# Mutating a minibinder against an electron transfer flavoprotein subunit

The target is a Bacteroidota protein of the electron transfer flavoprotein subunit alpha/FixB family: MSVLIFIDHADGQVKKASLEALSYGAKVAAQLGTEAYGFVLGTVSDDLVALGKYGVSKIHQVSNEALNQLDAQVYAGATASLVESTGATVVIFPNNLVGKAVAPRVSARLKAGLVSGATGLPETGDGFVVKKAVFSGKATAKIKIDTAVKLITLNPNAYPVTEIGGSSAEIVEAGVSLQAPAIKVTRSTAATGELLLTEAEIVVSGGRGLKGPENWQLYLQG

The starting binder has 66 residues: GDDDDVDEYEGFIIKYDPEKREIFIKAKFADDEDPDNDALTILLEQKPGVKVPPDLKKVVKAFLKQ

A model of the two together, with the target as the first chain:
């Protein structure tokens, strides 16, 4: 059981949104009585060891060159592999370009419930409940994530960058099996099932119809 | 198109409590092999004085797109 936090970077430098996510994830890990680990996809020149001051004890780095450019499917595959190898039960992305692209694909791969745009820490006393603002702030959603693996993207400025002092993170190179060249097979092998299942993507995208039970007859006053 | 990038839930149970101004939604993954395919249990709480769209289907659909 662990909390896994994505460390976003540009030109090898860690982004502020990830410092917020690390601080948030460290607090979530403390709340659950477990460890917080970071993960980095691609090559980073910033001092990853120093990120331990935000409360992560370990950072898994996947240095494979295929990860040096954002490819949401490749990133999602690497993330899913890390979740399985680390036993992570909570995965946190910043709600930025990368998080918005990658987290939904991780959700689909792992059948992990996703709350995008979290505004604060989860309530963990009875289940795992995350809040977000919806309808331009006119409503609040309290969302219980019912799956074993929980996915969150953290809104910018939703949690302050918080240093816990003096700690160093252990950097561990992680080997992950990338589903790399399946991308280039968008031609012939799609019919053979070597690609990510088109039906899995269709199920993820095609099931939002409101074929509601009888409860649908209730209306809200406009 | 962009719909391929969105995690989609297939089953919904929706209950509305007008006194509490709350909509309860249970979202489920499609999974023929797992009878327990619950993904999210959602409680929407509206701010006092805020009008909600009159069509509950539109409210739920708009929420799922956020």
């Amino acid at each position: 059981m662990s909390v896994l936090i994505f460390i976003d970077h540009a030109d090898g430098q860690v982004k502020k949104a990830s410092l917020e996510a690390l601080s948030y994830g460290a607090k979530v890990a403390a709340q659950l009585g477990t460890e917080a680990y970071g993960f980095v996809l691609g090559t980073v020149s910033d001092d990853l060891v120093a990120l331990g001051k935000y409360g992560v004890s370990k950072i898994h780095q996947v240095s494979n060159e295929a990860l040096n450019q954002l490819d949401a499917q490749v990133y999602a595959g690497a993330t899913a592999s890390l979740v399985e190898s680390t036993g992570a039960t909570v995965v946190i992305f910043p709600n930025n370009l990368v998080g918005k692209a990658v987290a939904p694909r991780v959700s689909a791969r792992l059948k992990a419930g996703l709350v995008s745009g979290a505004t604060g820490l989860p309530e963990t006393g009875d289940g795992f409940v995350v809040k977000k603002a919806v309808f331009s702030g006119k409503a609040t959603a309290k969302i219980k994530i019912d799956t074993a693996v929980k996915l969150i993207t953290l809104n910018p400025n939703a949690y302050p960058v918080t240093e816990i002092g003096g700690s160093s993170a252990e950097i561990v190179e992680a080997g992950v099996s990338l589903q790399a060249p399946a991308i280039k097979v968008t031609r012939s092998t799609a019919a053979t099932g070597e690609l990510l299942l088109t039906e899995a993507e269709i199920v993820v995208s095609g099931g939002r119809g409101l074929k509601g039970p009888e409860n649908w007859q209730l209306y809200l006053q406009g | 198109g962009d719909d391929d990038d969105v995690d989609e839930y297939e089953g919904f149970i929706i209950k509305y409590d007008p006194e509490k101004r709350e909509i309860f939604i249970k979202a489920k993954f499609a999974d023929d092999e797992d009878p327990d395919n619950d993904a999210l249990t959602i409680l929407l709480e509206q701010k006092p004085g805020v009008k909600v769209p009159p069509d509950l289907k539109k409210v739920v659909k708009a929420f799922l797109k956020q």

The binder's third strand pairs with the target's backbone from Thr140 to Asp146. Nearby, the target offers nonpolar side chains, including Phe135, Ile143 and Ile145, and charged ones, including Arg105, Lys111 and Lys142. All structures and outcomes here are model predictions, so experiments might show something different.

## F12T and F29K

Q: Is F12T with F29K an upgrade?

A: No, a predicted downgrade. In the starting binder, Phe29 on the second strand rests against target Lys111, Ala112 and Thr147, while Phe12 on the first only grazes target Pro213. The variant cannot be placed reliably. A lysine beside target Lys111 may be repelled, though either mutation could be responsible.

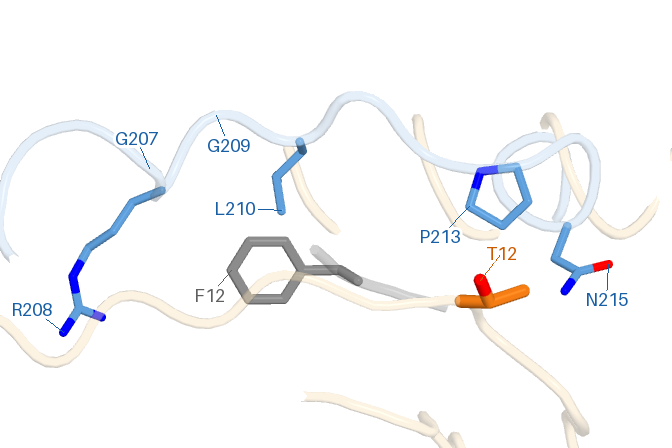
F12T is overlaid on the earlier pose, with the old side chain gray, the new one orange, and target residues including Arg208 and Pro213 blue. In every panel, a dashed line is a polar contact in that particular model; the text follows the consensus of the predictions, so the two can differ.

## D3A and F29N

Q: Up, down, or flat: how do D3A and F29N affect binding?

A: Down, in the prediction. The binder's loop residue Asp3 has no stable contact to lose, so suspicion falls on replacing Phe29's ring with a small polar amide. No dependable binding arrangement emerges.

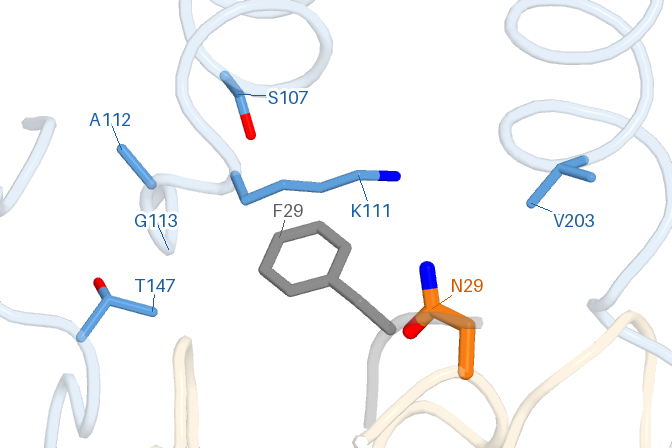
F29N is overlaid on the earlier pose near target Lys111, Ala112 and Thr147.

## F12W and E45D

Q: Do F12W and E45D improve complementarity with the target?

A: No, predicted binding worsens. Glu45, on the binder's pairing strand, forms a salt bridge with target Lys142 and a backbone hydrogen bond with Thr140. The shorter aspartate may reach the lysine poorly, or the bulkier tryptophan may fit badly. The variant's position is too uncertain to tell.

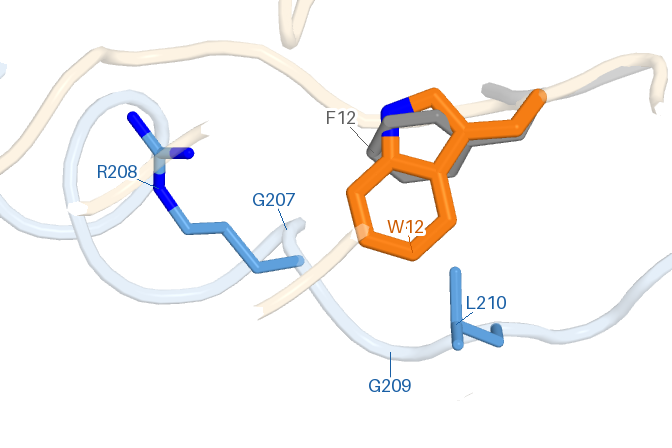
F12W is overlaid on the earlier pose beside target Gly207 to Leu210.

## D7T and F29Y

Q: Rate D7T with F29Y: helps, hurts, or neutral?

A: It is predicted to hurt, leaving no trustworthy pose. Binder Asp7 has no steady partner at this stage. Tyrosine keeps Phe29's ring but adds a hydroxyl that may be hard to accommodate against target Lys111 and Ala112, although its effect is not isolated.

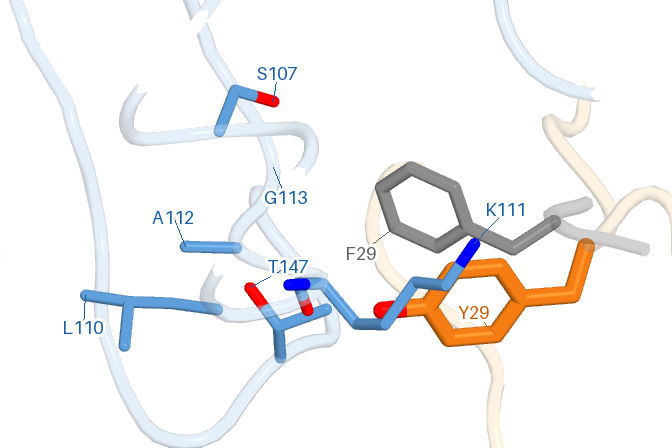
F29Y is overlaid on the earlier pose near target Lys111, Ala112 and Thr147.

## D7Y and T41M

Q: Is D7Y with T41M an upgrade?

A: No, a computed downgrade. Binder Thr41 pairs with the backbone of target Lys144 and hydrogen bonds to Asp146. Methionine lacks both threonine's hydroxyl and its strand-favoring branched shape. That could explain the unsettled pose, but so could the large new ring at binder position 7.

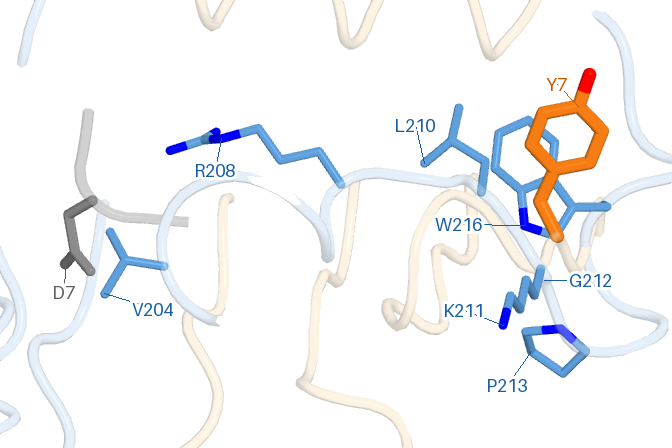
D7Y is overlaid on the earlier pose near target Arg208, Pro213 and Trp216.

## F29N

Q: Up, down, or flat: what does F29N alone do to binding?

A: Predicted binding goes down. This mutation is enough to leave the binder without a reliable placement. Asparagine probably cannot replace the broad nonpolar face that Phe29 lays on target Lys111, Ala112 and Thr147.

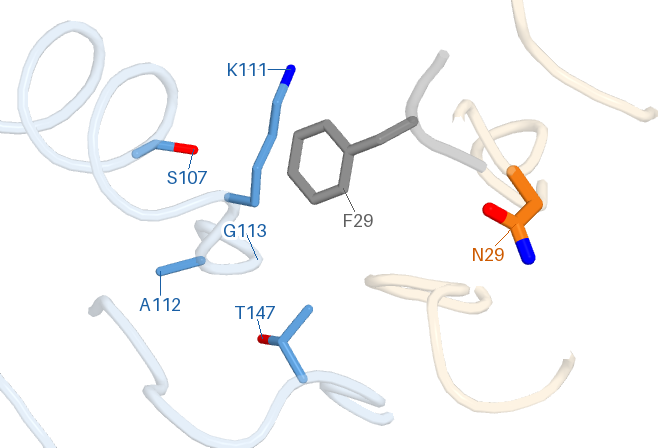
F29N is overlaid on the earlier pose among target Ser107, Lys111, Ala112 and Thr147.

## D4Y

Q: Does D4Y improve complementarity at the interface?

A: No, modelled binding is about the same. Neither aspartate nor tyrosine at this binder loop position holds on to the target. The pose shifts and binder Val59 meets target Trp216, without clear benefit. The starting design remains the running best.

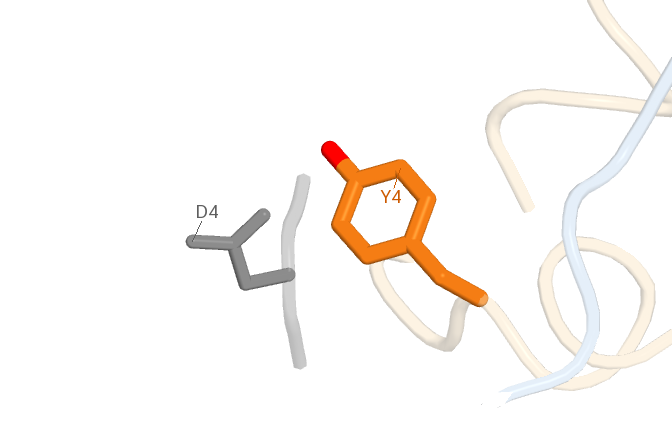
D4Y is shown in the new pose, with no target residue close enough to draw.

## L64E

Q: Rate L64E: helps, hurts, or neutral?

A: It helps in the prediction, and becomes the running best. Neither side chain at this binder helix position steadily touches the target, so direct contacts do not explain the gain. As the pose shifts, binder Ile13 meets target Trp216, and binder Pro53 replaces Val59 against target Phe135.

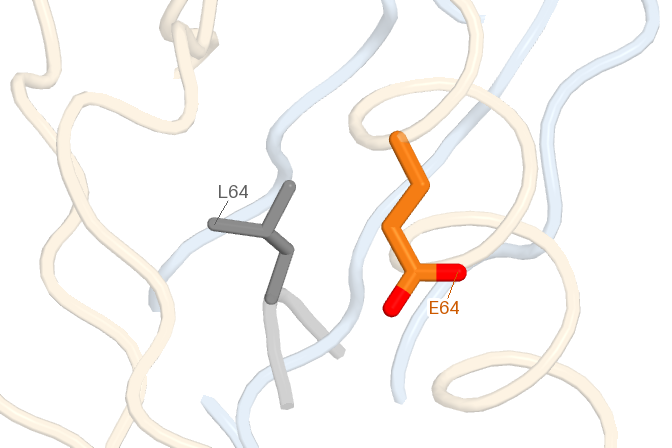
L64E is shown in the new pose, with no target residue within drawing range.

## D7A and V59L

Q: Is D7A with V59L an upgrade?

A: Yes, a predicted upgrade, and both are carried forward. In the running best, binder Asp7 touches target Pro104 and hydrogen bonds to Ser107. Ala7 instead makes a backbone hydrogen bond with Pro104 and nestles against Ser107 and Ala108, perhaps because a small side chain lets the loop approach this target helix.

On the binder's helix, Val59 touches only target Trp216, whereas the longer Leu59 also reaches Val204, Ser205 and Leu218. Binder Asp31 gains a salt bridge to target Lys111, while binder Asp5 and Lys26 lose theirs. Either mutation could drive the gain.

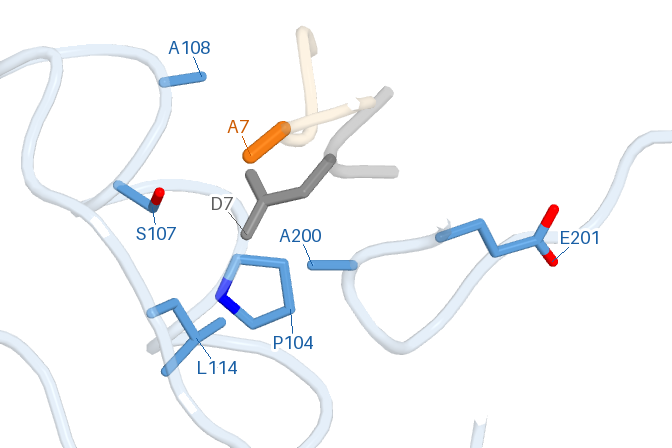
D7A is shown with target Pro104, Ser107 and Ala108.

## Q46I and K65A

Q: Up, down, or flat: how do Q46I and K65A affect binding?

A: Up, as computed, and both join the running best. Binder position 46 only brushes target Lys138 and Ala139 before and after, and helix position 65 has no lasting contact. The pose shifts: binder Glu45 gains a hydrogen bond to target Thr140, while binder Pro53 and Leu59 lose some packing. Isoleucine may steady the pairing strand, but the contacts leave the cause open.

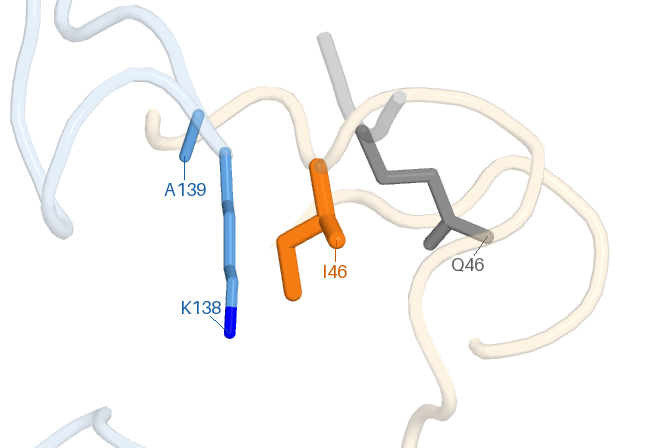
Q46I is shown beside target Lys138 and Ala139.

## F29G and L40A

Q: Do F29G and L40A improve complementarity?

A: No, predicted binding worsens sharply, and no convincing pose remains. Binder Phe29 covers target Lys111 and Ala112, while Leu40 on the pairing strand sits against target Gly113, Ile143, Ile145 and Pro213. Glycine and alanine presumably leave much of this surface uncovered.

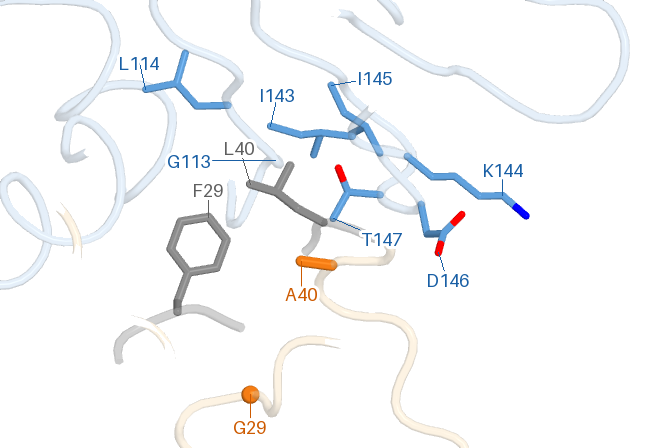
L40A and F29G are shown with target Gly113, Ile143 and Ile145.

## Y16H and E64R

Q: Rate Y16H with E64R: helps, hurts, or neutral?

A: It is expected to hurt. Binder Glu64 by now lies against target Gly206, whereas arginine reverses the charge and only skims target Val204 and Ser205. Binder position 16 has no stable contact either way. The shifted pose adds some packing but loses binder Lys47's hydrogen bond to target Gly137, which may contribute.

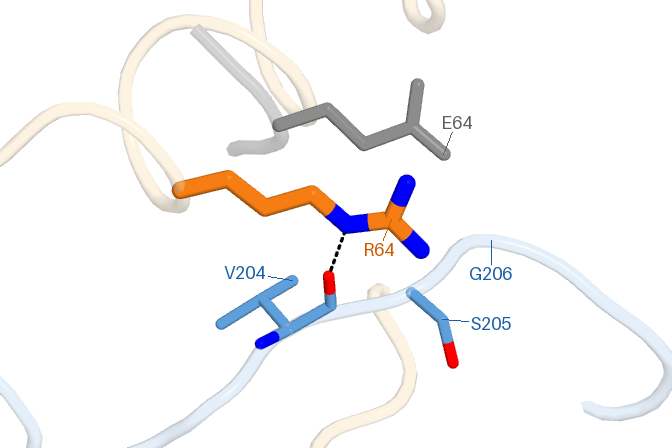
E64R is shown near target Val204, Ser205 and Gly206.

## D38P and E64L

Q: Is D38P with E64L an upgrade?

A: Yes, a modelled upgrade, and the new running best. Binder Asp38 grazes target Asp146 and Thr147, whereas Pro38 sits against Asp146. Proline removes a negative charge near that acidic residue and may stiffen the loop entering the pairing strand.

Binder Leu64 gives up glutamate's contact with target Gly206. In the shifted pose, binder Tyr9 and Leu40 gain hydrogen bonds to target Ser107 and Asp146, respectively. E64L undoes an earlier gain, so proline is a plausible contributor, but neither mutation is tested alone here.

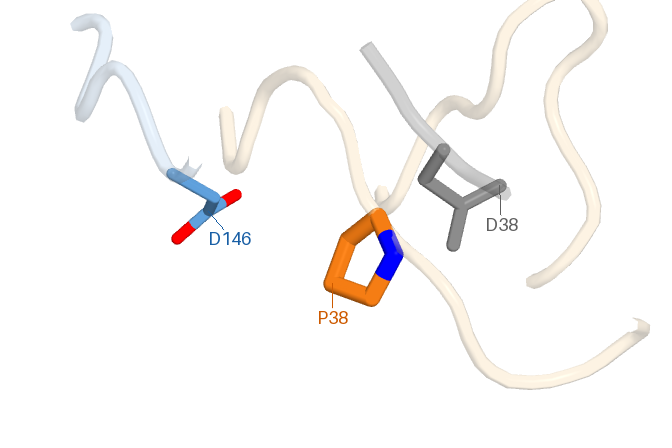
D38P is shown beside target Asp146.

## V6Q and L59Y

Q: Up, down, or flat: how do V6Q and L59Y affect binding?

A: Roughly flat in the prediction, so neither is kept. Binder Gln6 retains valine's contact with target Arg105 and adds Pro104. Binder Leu59 now lies on target Phe135 and Leu220, of which tyrosine keeps only Phe135. Small gains and losses may cancel.

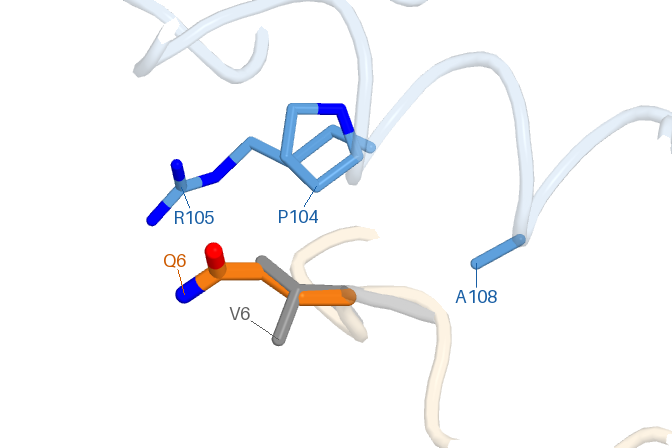
V6Q is shown in the new pose with target Pro104, Arg105 and Ala108.

## F29N and A39I

Q: Do F29N and A39I improve the fit to the target?

A: No, computed binding is far worse. Binder Asn29 loses phenylalanine's hold on target Lys111 and Ala112. Binder Ile39 keeps alanine's backbone bond to target Asp146 and adds packing on Thr147 and Ser205, but the pose moves and binder Val6 and Ala7 lose contacts with the target helix.

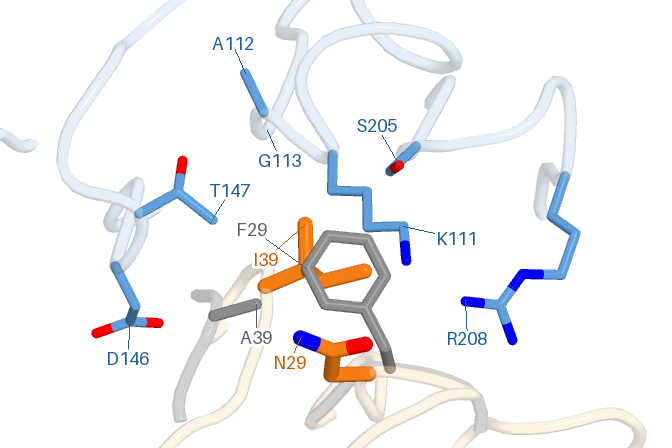
A39I and F29N are shown with target Lys111, Ala112, Asp146 and Thr147.

## L40D

Q: Rate L40D: helps, hurts, or neutral?

A: It is predicted to hurt badly, and the binder finds no reliable position. Its Leu40 fits against target Gly113, Ile143 and Ile145. Aspartate would remove that packing and put a charge on a nonpolar patch, where shedding water is probably costly.

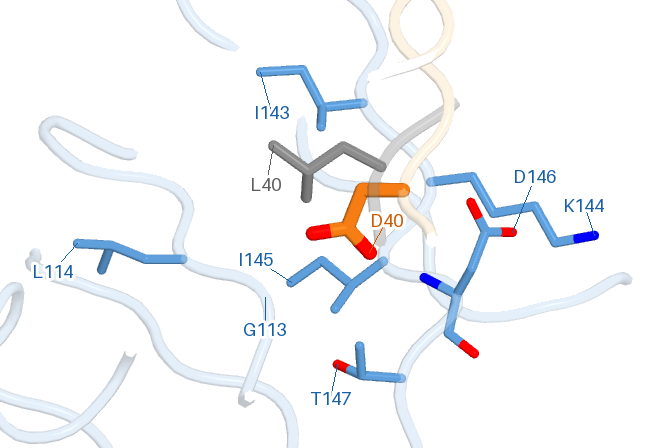
L40D is overlaid on the earlier pose near target Gly113, Ile143 and Ile145.

## V6W and A39R

Q: Is V6W with A39R an upgrade?

A: No, a large predicted downgrade. Binder Trp6 loses valine's contact with target Arg105. Binder Arg39 keeps its backbone pairing and reaches target Thr147 and the like-charged Lys111. The pose shifts and binder Ala7 leaves the target helix, suggesting that one or both bulky residues disturb the fit.

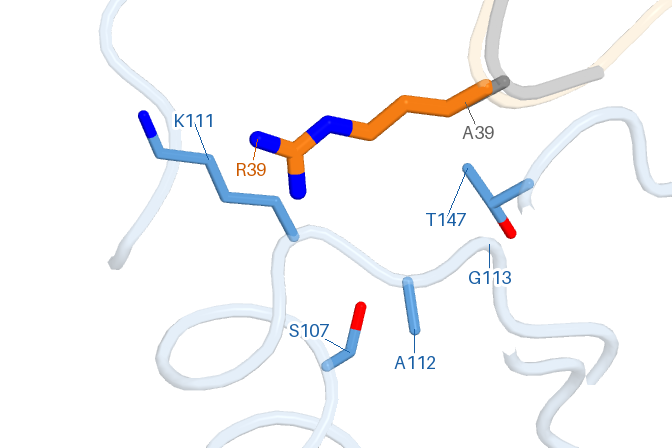
A39R is shown in the new pose with target Lys111, Ala112 and Thr147.

## F29N and P38I

Q: Up, down, or flat: how do F29N and P38I affect binding?

A: Far down, as modelled. Binder Ile38 touches target Asp146 as proline does. Binder Asn29 still touches target Lys111 and hydrogen bonds to its backbone, but loses Ala112. Binder Val6 and Ala7 again lose contacts, and the new polar bond apparently cannot compensate.

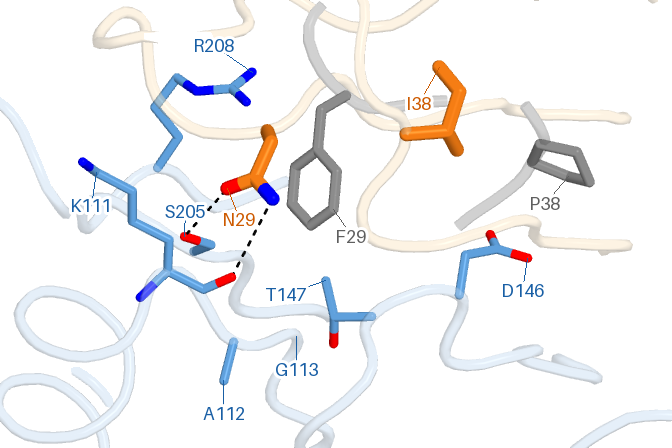
F29N and P38I are shown with target Lys111, Ala112 and Asp146.

## What this target wants from a binder

The best design overall carries D7A, D38P, Q46I, V59L and K65A, with position 64 back at leucine, and is predicted to bind far better than the start.

Its sequence is: GDDDDVAEYEGFIIKYDPEKREIFIKAKFADDEDPDNPALTILLEIKPGVKVPPDLKKLVKAFLAQ

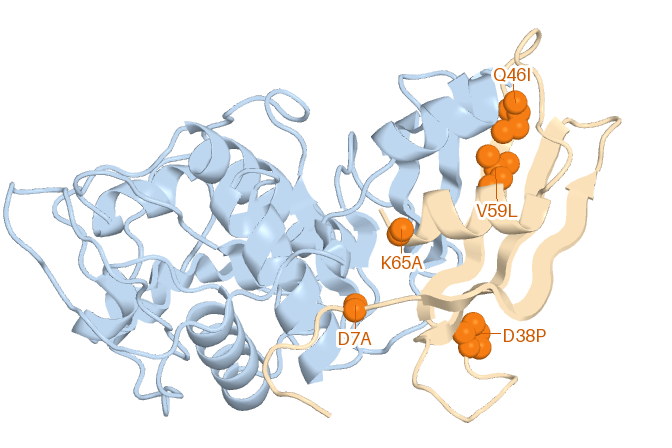
The final complex shows the target in pale blue, the binder in pale orange, and side chains that differ from the start as orange spheres.

The predictions favor a binder whose residues 39 to 47 pair, backbone to backbone, with the target from Asp146 to Lys138. Nonpolar side chains surround this pairing. The best supported are binder Leu40, against target Ile143 and Ile145, and binder Phe29, against target Lys111 and Ala112. Binder Leu59 and the untested Phe63 cover target Phe135, while binder Thr41 and Glu45 supply a hydroxyl for target Asp146 and a negative charge for target Lys142.

With less certainty, since the mutations come in pairs, the predictions favor a small residue at binder position 7, proline at 38 and a strand-friendly residue at 46. They disfavor a charge at 40, and every variant that replaces Phe29 or enlarges Ala39 fares worse. Extra local contacts appear to be a poor trade when the binder's N-terminal loop loses its hold on the target helix.